User: The target is an HPr family phosphocarrier protein from Eubacteriales, and the binder is a nanobody.

Target sequence: MLQYNIHLRTVNDFRNYANMIVRFNIAGFVRVRKEEINMYDILEIMSQGPVDSMILNLTKYTPAQIPELEHYMEEANFFNDLNTEDVSNIA

Starting design: QVQLVESGGGLVQAGGSLRLSCAASGFTFDVWRMEWYRQAPGKEREGLAFILGGGHGTRYADSVKGRFTISRDNAKNTVYLQMNSLKPEDTAVYYCNVRDRESYSSAENYWGQGTQVTVSA

Predicted starting complex, target first:
Amino acid sequence: MLQYNIHLRTVNDFRNYANMIVRFNIAGFVRVRKEEINMYDILEIMSQGPVDSMILNLTKYTPAQIPELEHYMEEANFFNDLNTEDVSNIA
Amino acid sequence: QVQLVESGGGLVQAGGSLRLSCAASGFTFDVWRMEWYRQAPGKEREGLAFILGGGHGTRYADSVKGRFTISRDNAKNTVYLQMNSLKPEDTAVYYCNVRDRESYSSAENYWGQGTQVTVSA
Repeated sequence: MLQYNIHLRTVNDFRNYANMIVRFNIAGFVRVRKEEINMYDILEIMSQGPVDSMILNLTKYTPAQIPELEHYMEEANFFNDLNTEDVSNIA
Repeated sequence: QVQLVESGGGLVQAGGSLRLSCAASGFTFDVWRMEWYRQAPGKEREGLAFILGGGHGTRYADSVKGRFTISRDNAKNTVYLQMNSLKPEDTAVYYCNVRDRESYSSAENYWGQGTQVTVSA
């Protein structure tokens, strides 16, 4: 299982998230505030509001797509930077 | 119990190269983002690079971009930092870290003991 700590803060972030789950052959769940939400339940994810930290858990994925998926998430700016005080200090 | 052990530090002349290693144990290494940091005397700890659990997504601080390369070998539970074109300003203790682990209690980040890198003019 692959796990990613991502943030979704803007409408564009949610759009990029929605495009990600359509583009890649992935399945799993997100965890935020101890709630587990199916990663395809976009309305429930959006109902959380802007999220500084959620754990994306990929339970199914195509190994050959992982390089492109990780590149996509970097370009979409889902990850906190190295020198921020964010999730590393709070979570 | 999570353990991180850095090695590969030493004394090197400016313009030289070193490769640091971080051996990890006590957790599922191939699911978590791994990071390198450094701290010089009298300075704040500086994040240098991260690598995602799949081993492909990477990011670098501007201070080291183009000179340092992070990589990982998930079969060996090891993350590497290849440091090229070293400068005296790179003199510091270098640390690896795993911090995207929500399941850890009050110690949300795990740090190694560090390895000293000294770059002479």

How does this design sit on the target?

Model: The structures and binding effects here are all predictions, not experimental findings. Numbering runs sequentially along each chain, without an antibody scheme.

In the binder's CDR2, Leu52 rests against target Tyr4, Glu70 and Phe79, while the backbones of Gly54, His56 and Gly57 hydrogen-bond to Glu70. Binder Phe50 meets target Leu82, and binder Arg59 forms salt bridges with target Glu74 and Asp81. In CDR1, Trp32 lies against target Gln3, and Arg33 bonds to the backbone of target Asn80. The backbone of framework Gly47 bonds to target Asn83.

User: Is the G54A/S105R candidate worth pursuing for binding?

Model: No, it is predicted to bind far worse. Originally, binder Gly54 bonds to target Glu70 and binder Ser105 has no stable partner. With both swapped, no reliable pose emerges. Alanine may distort a turn that needs glycine, but the two effects cannot be separated.

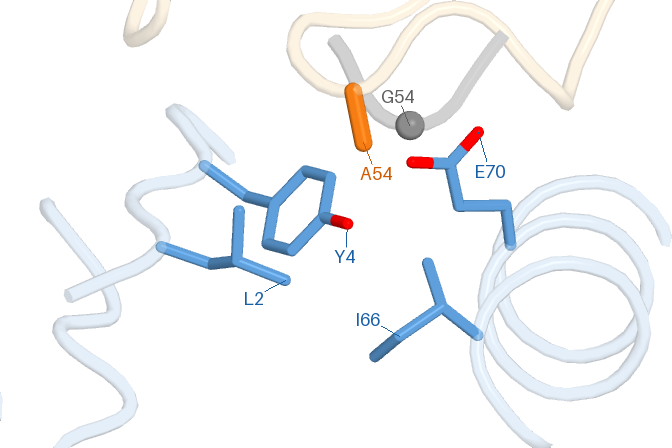
G54A near target Leu2, Tyr4, Ile66 and Glu70, with the old side chain gray, the new one orange and target residues blue. Dashes in these pictures mark polar contacts in a single prediction; the text counts only contacts that most of the models share.

User: With L52A, is binding tightened or loosened?

Model: Greatly loosened, by the look of the prediction. Binder Leu52 nestles against target Tyr4, Glu70 and Phe79, whereas the alanine candidate cannot be placed with confidence. A methyl group is probably too small to cover this largely aromatic patch.

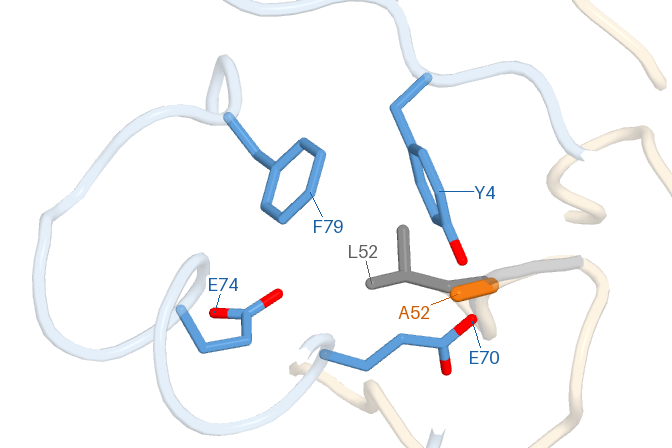
L52A laid onto the earlier design's pose, with target Tyr4, Glu70, Glu74 and Phe79.

User: Does G47R/S105N make this a weaker binder?

Model: Yes, it is predicted to be much weaker. Binder Gly47 offers its backbone to target Asn83, while binder Ser105 makes no lasting contact. The candidate's placement is uncertain. Arginine might crowd the framework's approach to the target, though neither swap is tested alone.

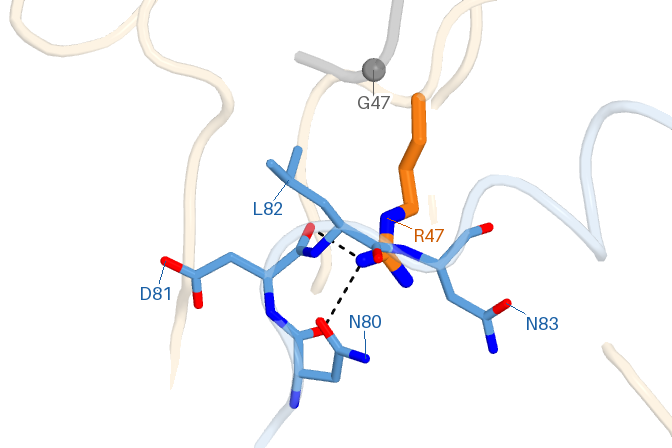
G47R beside target Asn80, Asp81, Leu82 and Asn83.

User: Is binding worse or better with L52Y/G54K?

Model: Far worse, as modelled. Both swaps alter binder residues that engage target Glu70, and no dependable pose remains. Tyrosine may be too bulky for leucine's place, lysine may disturb the glycine turn, or both.

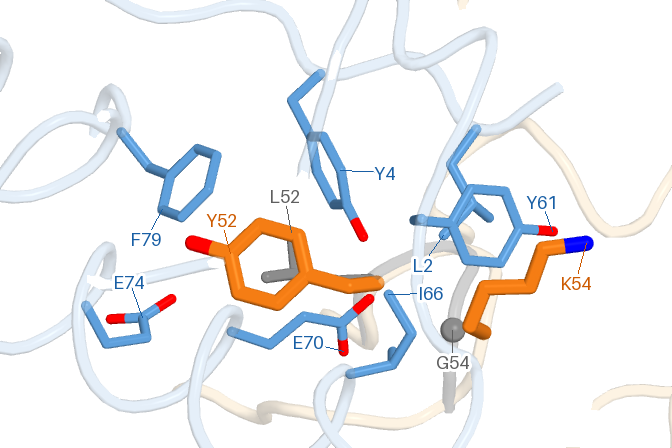
L52Y/G54K laid onto the earlier design's pose, with target residues including Tyr4, Glu70 and Phe79.

User: Would you class L52F/E102L as affinity-enhancing, affinity-reducing or neutral?

Model: Strongly affinity-reducing, in the prediction. Phenylalanine keeps binder position 52 hydrophobic but changes its shape beside target Tyr4 and Phe79. E102L removes a CDR3 charge that only grazes target Arg31 and Ile55. The candidate has no trustworthy pose, and either swap could be responsible.

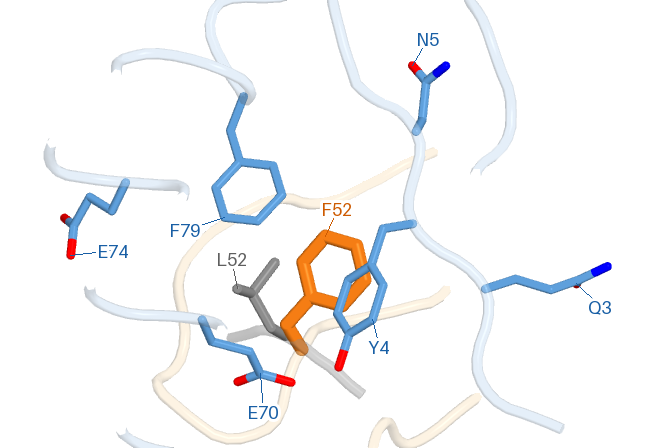
L52F among target residues including Tyr4, Glu70, Glu74 and Phe79.

User: Is E108V worth pursuing for binding?

Model: Yes, it is predicted to bind better. In CDR3, Glu108 only brushes target Asn89, whereas valine settles against target Ala91. Neighboring binder Asn109 gains packing with target Val87 and hydrogen bonding to the backbone of Asn89. A compact nonpolar side chain seems to help this stretch lie along the target's C-terminal tail. This becomes the best design so far.

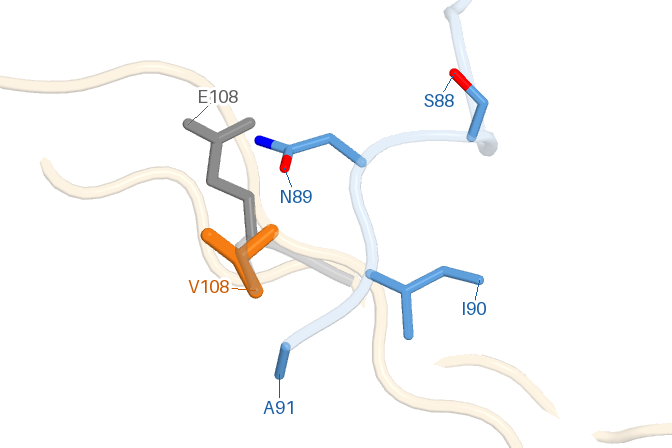
E108V beside target Ser88, Asn89, Ile90 and Ala91.

User: With Y104Q added to that design, is binding tightened or loosened?

Model: Loosened, going by the prediction. Binder Tyr104 hydrogen-bonds to target Arg31 and leans on target Arg33 and Lys34. Glutamine keeps none of this, and binder Phe50 also loses contact with target Glu74. The ring probably gives those long basic side chains a surface that glutamine cannot, so Tyr104 stays.

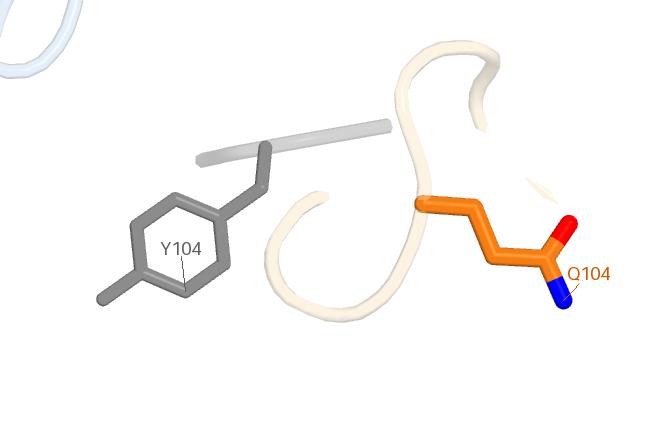
Y104Q with the old binder laid onto the new pose and no target residue close enough to draw.

User: Does G53P weaken binding?

Model: Yes, predicted binding is far weaker. Binder Gly53 only skims target Leu2, Tyr4 and Glu70, yet proline leaves the complex without a reliable pose. Proline restricts the backbone and lacks an amide hydrogen, so it may disrupt the loop's shape around Glu70.

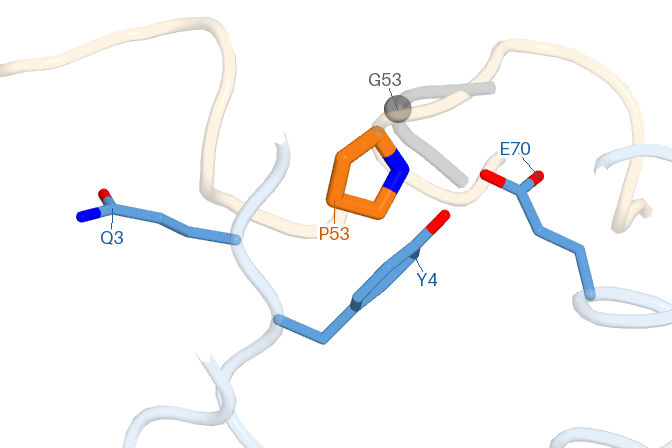
G53P near target Gln3, Tyr4 and Glu70.

User: Is binding worse or better with V108F?

Model: Much worse, as computed. Binder Val108 rests on target Ala91, but phenylalanine finds no steady partner. Binder Ala107 loses its bond to target Asn89, and binder Phe50 and Arg59 lose packing with target Glu74 and Asp81, respectively. New hydrogen bonds to target Glu70, Glu74 and Asp86 apparently do not compensate. The ring is probably too large here, and valine stays.

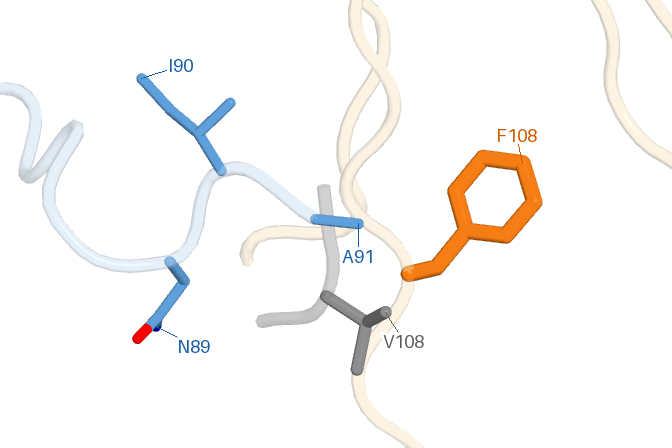
V108F beside target Asn89, Ile90 and Ala91.

User: Is R101Y affinity-enhancing, affinity-reducing or neutral?

Model: Affinity-enhancing, by prediction. In CDR3, Arg101 packs against and hydrogen-bonds to target Asn5, and forms a salt bridge with target Glu85. Tyrosine keeps the Asn5 contacts, hydrogen-bonds to Glu85 and adds packing with target Ile55. Its ring and hydroxyl seem to suit this mixed nonpolar and polar surface. Elsewhere, the backbone of binder Thr58 gains a bond to target Glu74, while binder Tyr104 loses its packing with target Arg33. R101Y joins E108V in the best design so far.

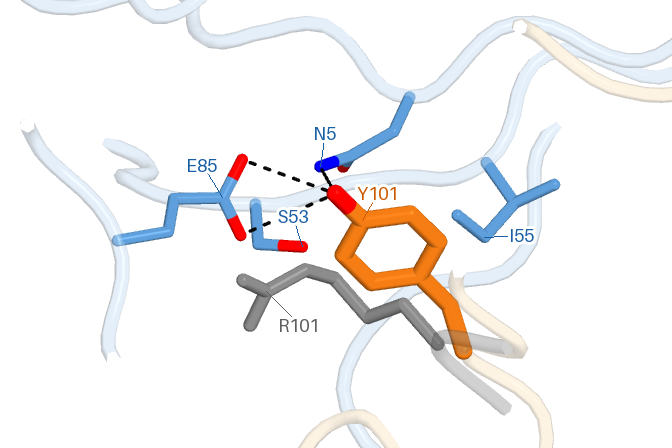
R101Y with target Asn5, Ser53, Ile55 and Glu85.

User: Is the N109H candidate worth pursuing?

Model: No, it is expected to bind far worse. Binder Asn109 lies against target Val87 and pairs backbone to backbone with target Asn89 and Ala91. Histidine merely grazes the tail, and binder Val108 and Thr58 lose their contacts with target Ala91 and Glu74. The bulkier ring may prevent the close backbone pairing.

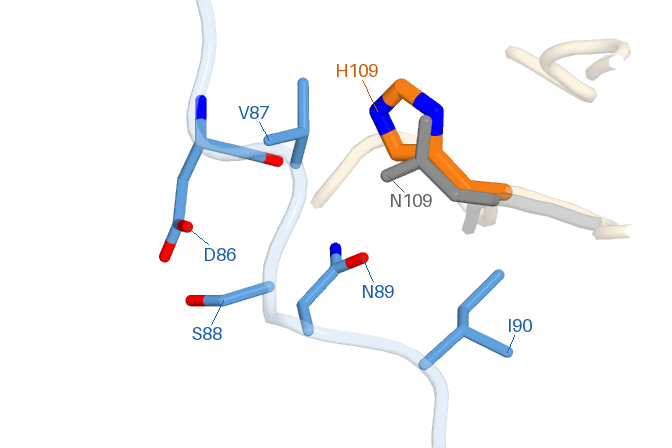
N109H along target Asp86, Val87, Ser88, Asn89 and Ile90.

User: Does G54N tighten or loosen binding?

Model: It loosens predicted binding sharply. Binder Gly54 bonds through its backbone to target Glu70, and with asparagine no convincing pose is found. This swap comes alone, so it points to glycine itself. The turn probably needs glycine's flexibility or small size, which also fits the candidates carrying alanine and lysine here.

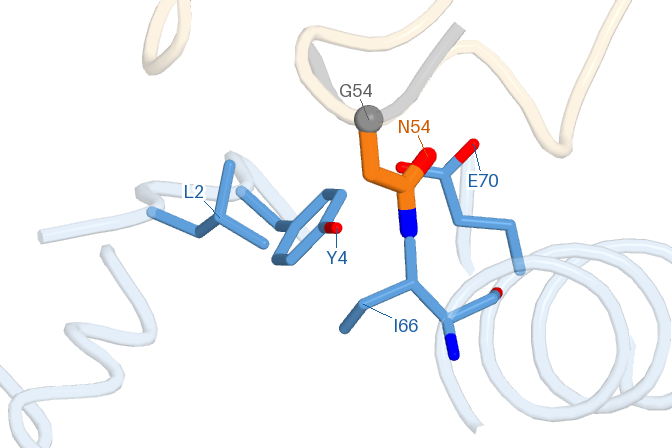
G54N laid onto the earlier design's pose, with target Leu2, Tyr4, Ile66 and Glu70.

User: Does R99T make this a weaker binder?

Model: Yes, weaker as modelled. Arg99 in CDR3 lies along target Glu85 and forms a salt bridge with it. Threonine, short and uncharged, holds no stable contact. Binder Thr58, Val108 and Asn109 also lose contacts, suggesting that the arginine helps steady the wider interface.

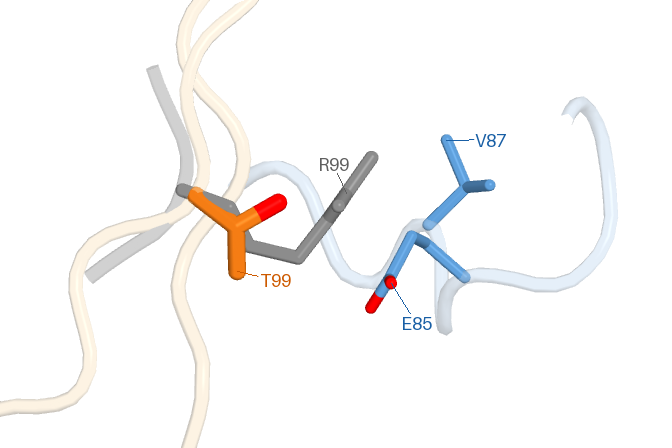
R99T near target Glu85 and Val87.

User: Is binding worse or better with F29Y/S106R?

Model: Better, according to the prediction. In CDR1, Phe29 has no lasting contact, while Tyr29 pairs backbone to backbone with target Met1, a bond that does not use the new hydroxyl. In CDR3, Ser106 hardly reaches target Asn89, whereas arginine packs against it and forms a salt bridge with target Asp86. A positive charge plausibly suits the acidic tail, but neither swap can take the credit alone. Both enter the best design so far.

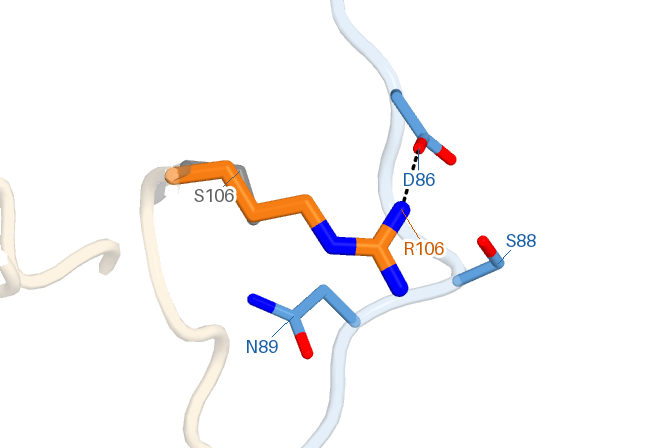
S106R with target Asp86, Ser88 and Asn89.

User: How would you classify Y110H: affinity-enhancing, affinity-reducing or neutral?

Model: Affinity-reducing, as computed. Binder Tyr110 covers target Ala91, and histidine makes no steady contact. Binder Arg106 also loses its packing with target Asn89, and binder Thr58 its bond to target Glu74. The smaller, more polar ring probably offers the end of the tail a poorer surface.

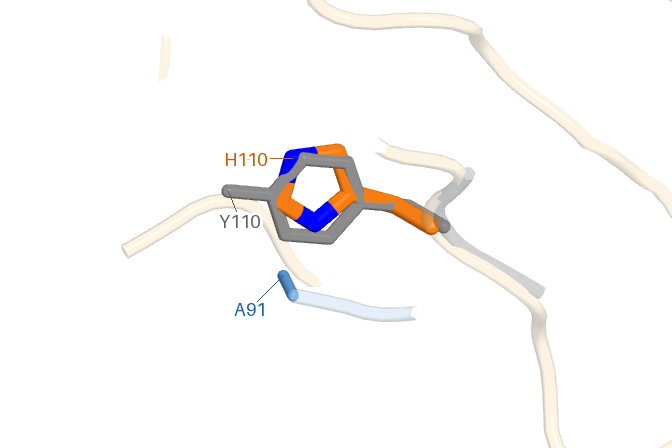
Y110H beside target Ala91.

User: Is R99H worth pursuing for binding?

Model: No, predicted binding is far worse. The salt bridge from binder Arg99 to target Glu85 gives way to glancing contact with target Glu85 and Val87. Binder Tyr101 loses its bond to Glu85 too, and binder Thr58 and Arg106 lose contacts. Like threonine, histidine probably lacks the reach and dependable charge needed here.

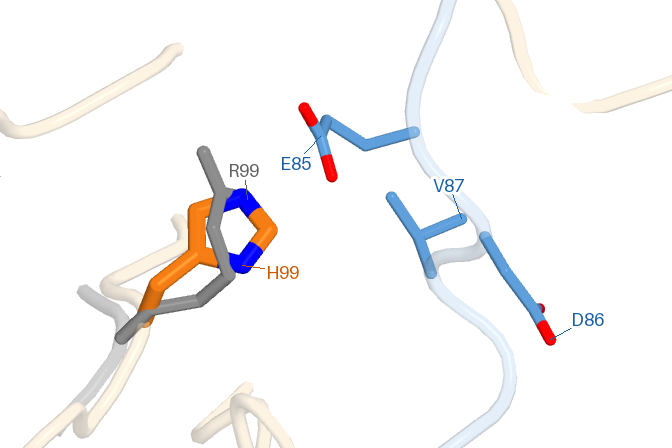
R99H near target Glu85, Asp86 and Val87.

User: Which design comes out best overall?

Model: The one carrying F29Y/R101Y/S106R/E108V. It is predicted to bind far better than the start, and its interface is modelled with confidence.

Final design: QVQLVESGGGLVQAGGSLRLSCAASGFTYDVWRMEWYRQAPGKEREGLAFILGGGHGTRYADSVKGRFTISRDNAKNTVYLQMNSLKPEDTAVYYCNVRDYESYSRAVNYWGQGTQVTVSA

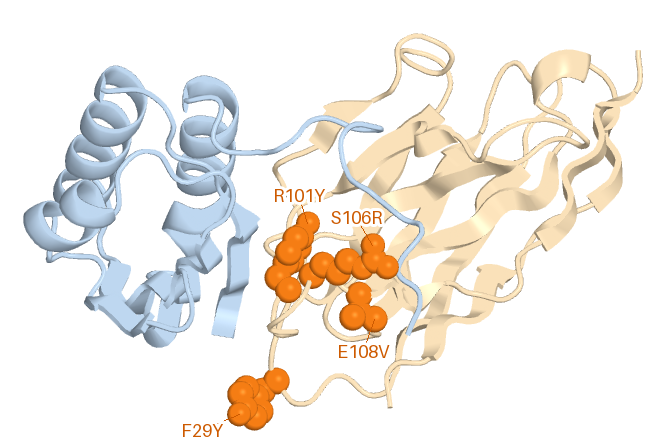
The whole final complex, with the target pale blue, the binder pale orange and the side chains that differ from the start as orange spheres.

User: What does this target want from a binder?

Model: The predictions favor a CDR2 that presents its backbone to target Glu70, with glycine at binder positions 53 and 54 and leucine at 52 against target Tyr4 and Phe79. Alanine at 52, proline at 53 and asparagine at 54 are each strongly disfavored. Aromatics at 52 and arginine at framework position 47 look risky, though they appear only in paired swaps.

In CDR3, they favor Tyr101 across target Asn5, Ile55 and Glu85, and Tyr104 by the basic patch around target Lys34. The target's acidic tail suits binder Arg99 against Glu85, and possibly Arg106 against Asp86, whose benefit is not separated from that of binder Tyr29. The end of the tail favors a compact nonpolar Val108, Asn109 for close backbone pairing and Tyr110 for packing. For predicted binding, the changes to avoid in this binder loop are shorter, uncharged residues at 99, loss of the ring at 104, an acid or large aromatic at 108, and histidine at 109 or 110.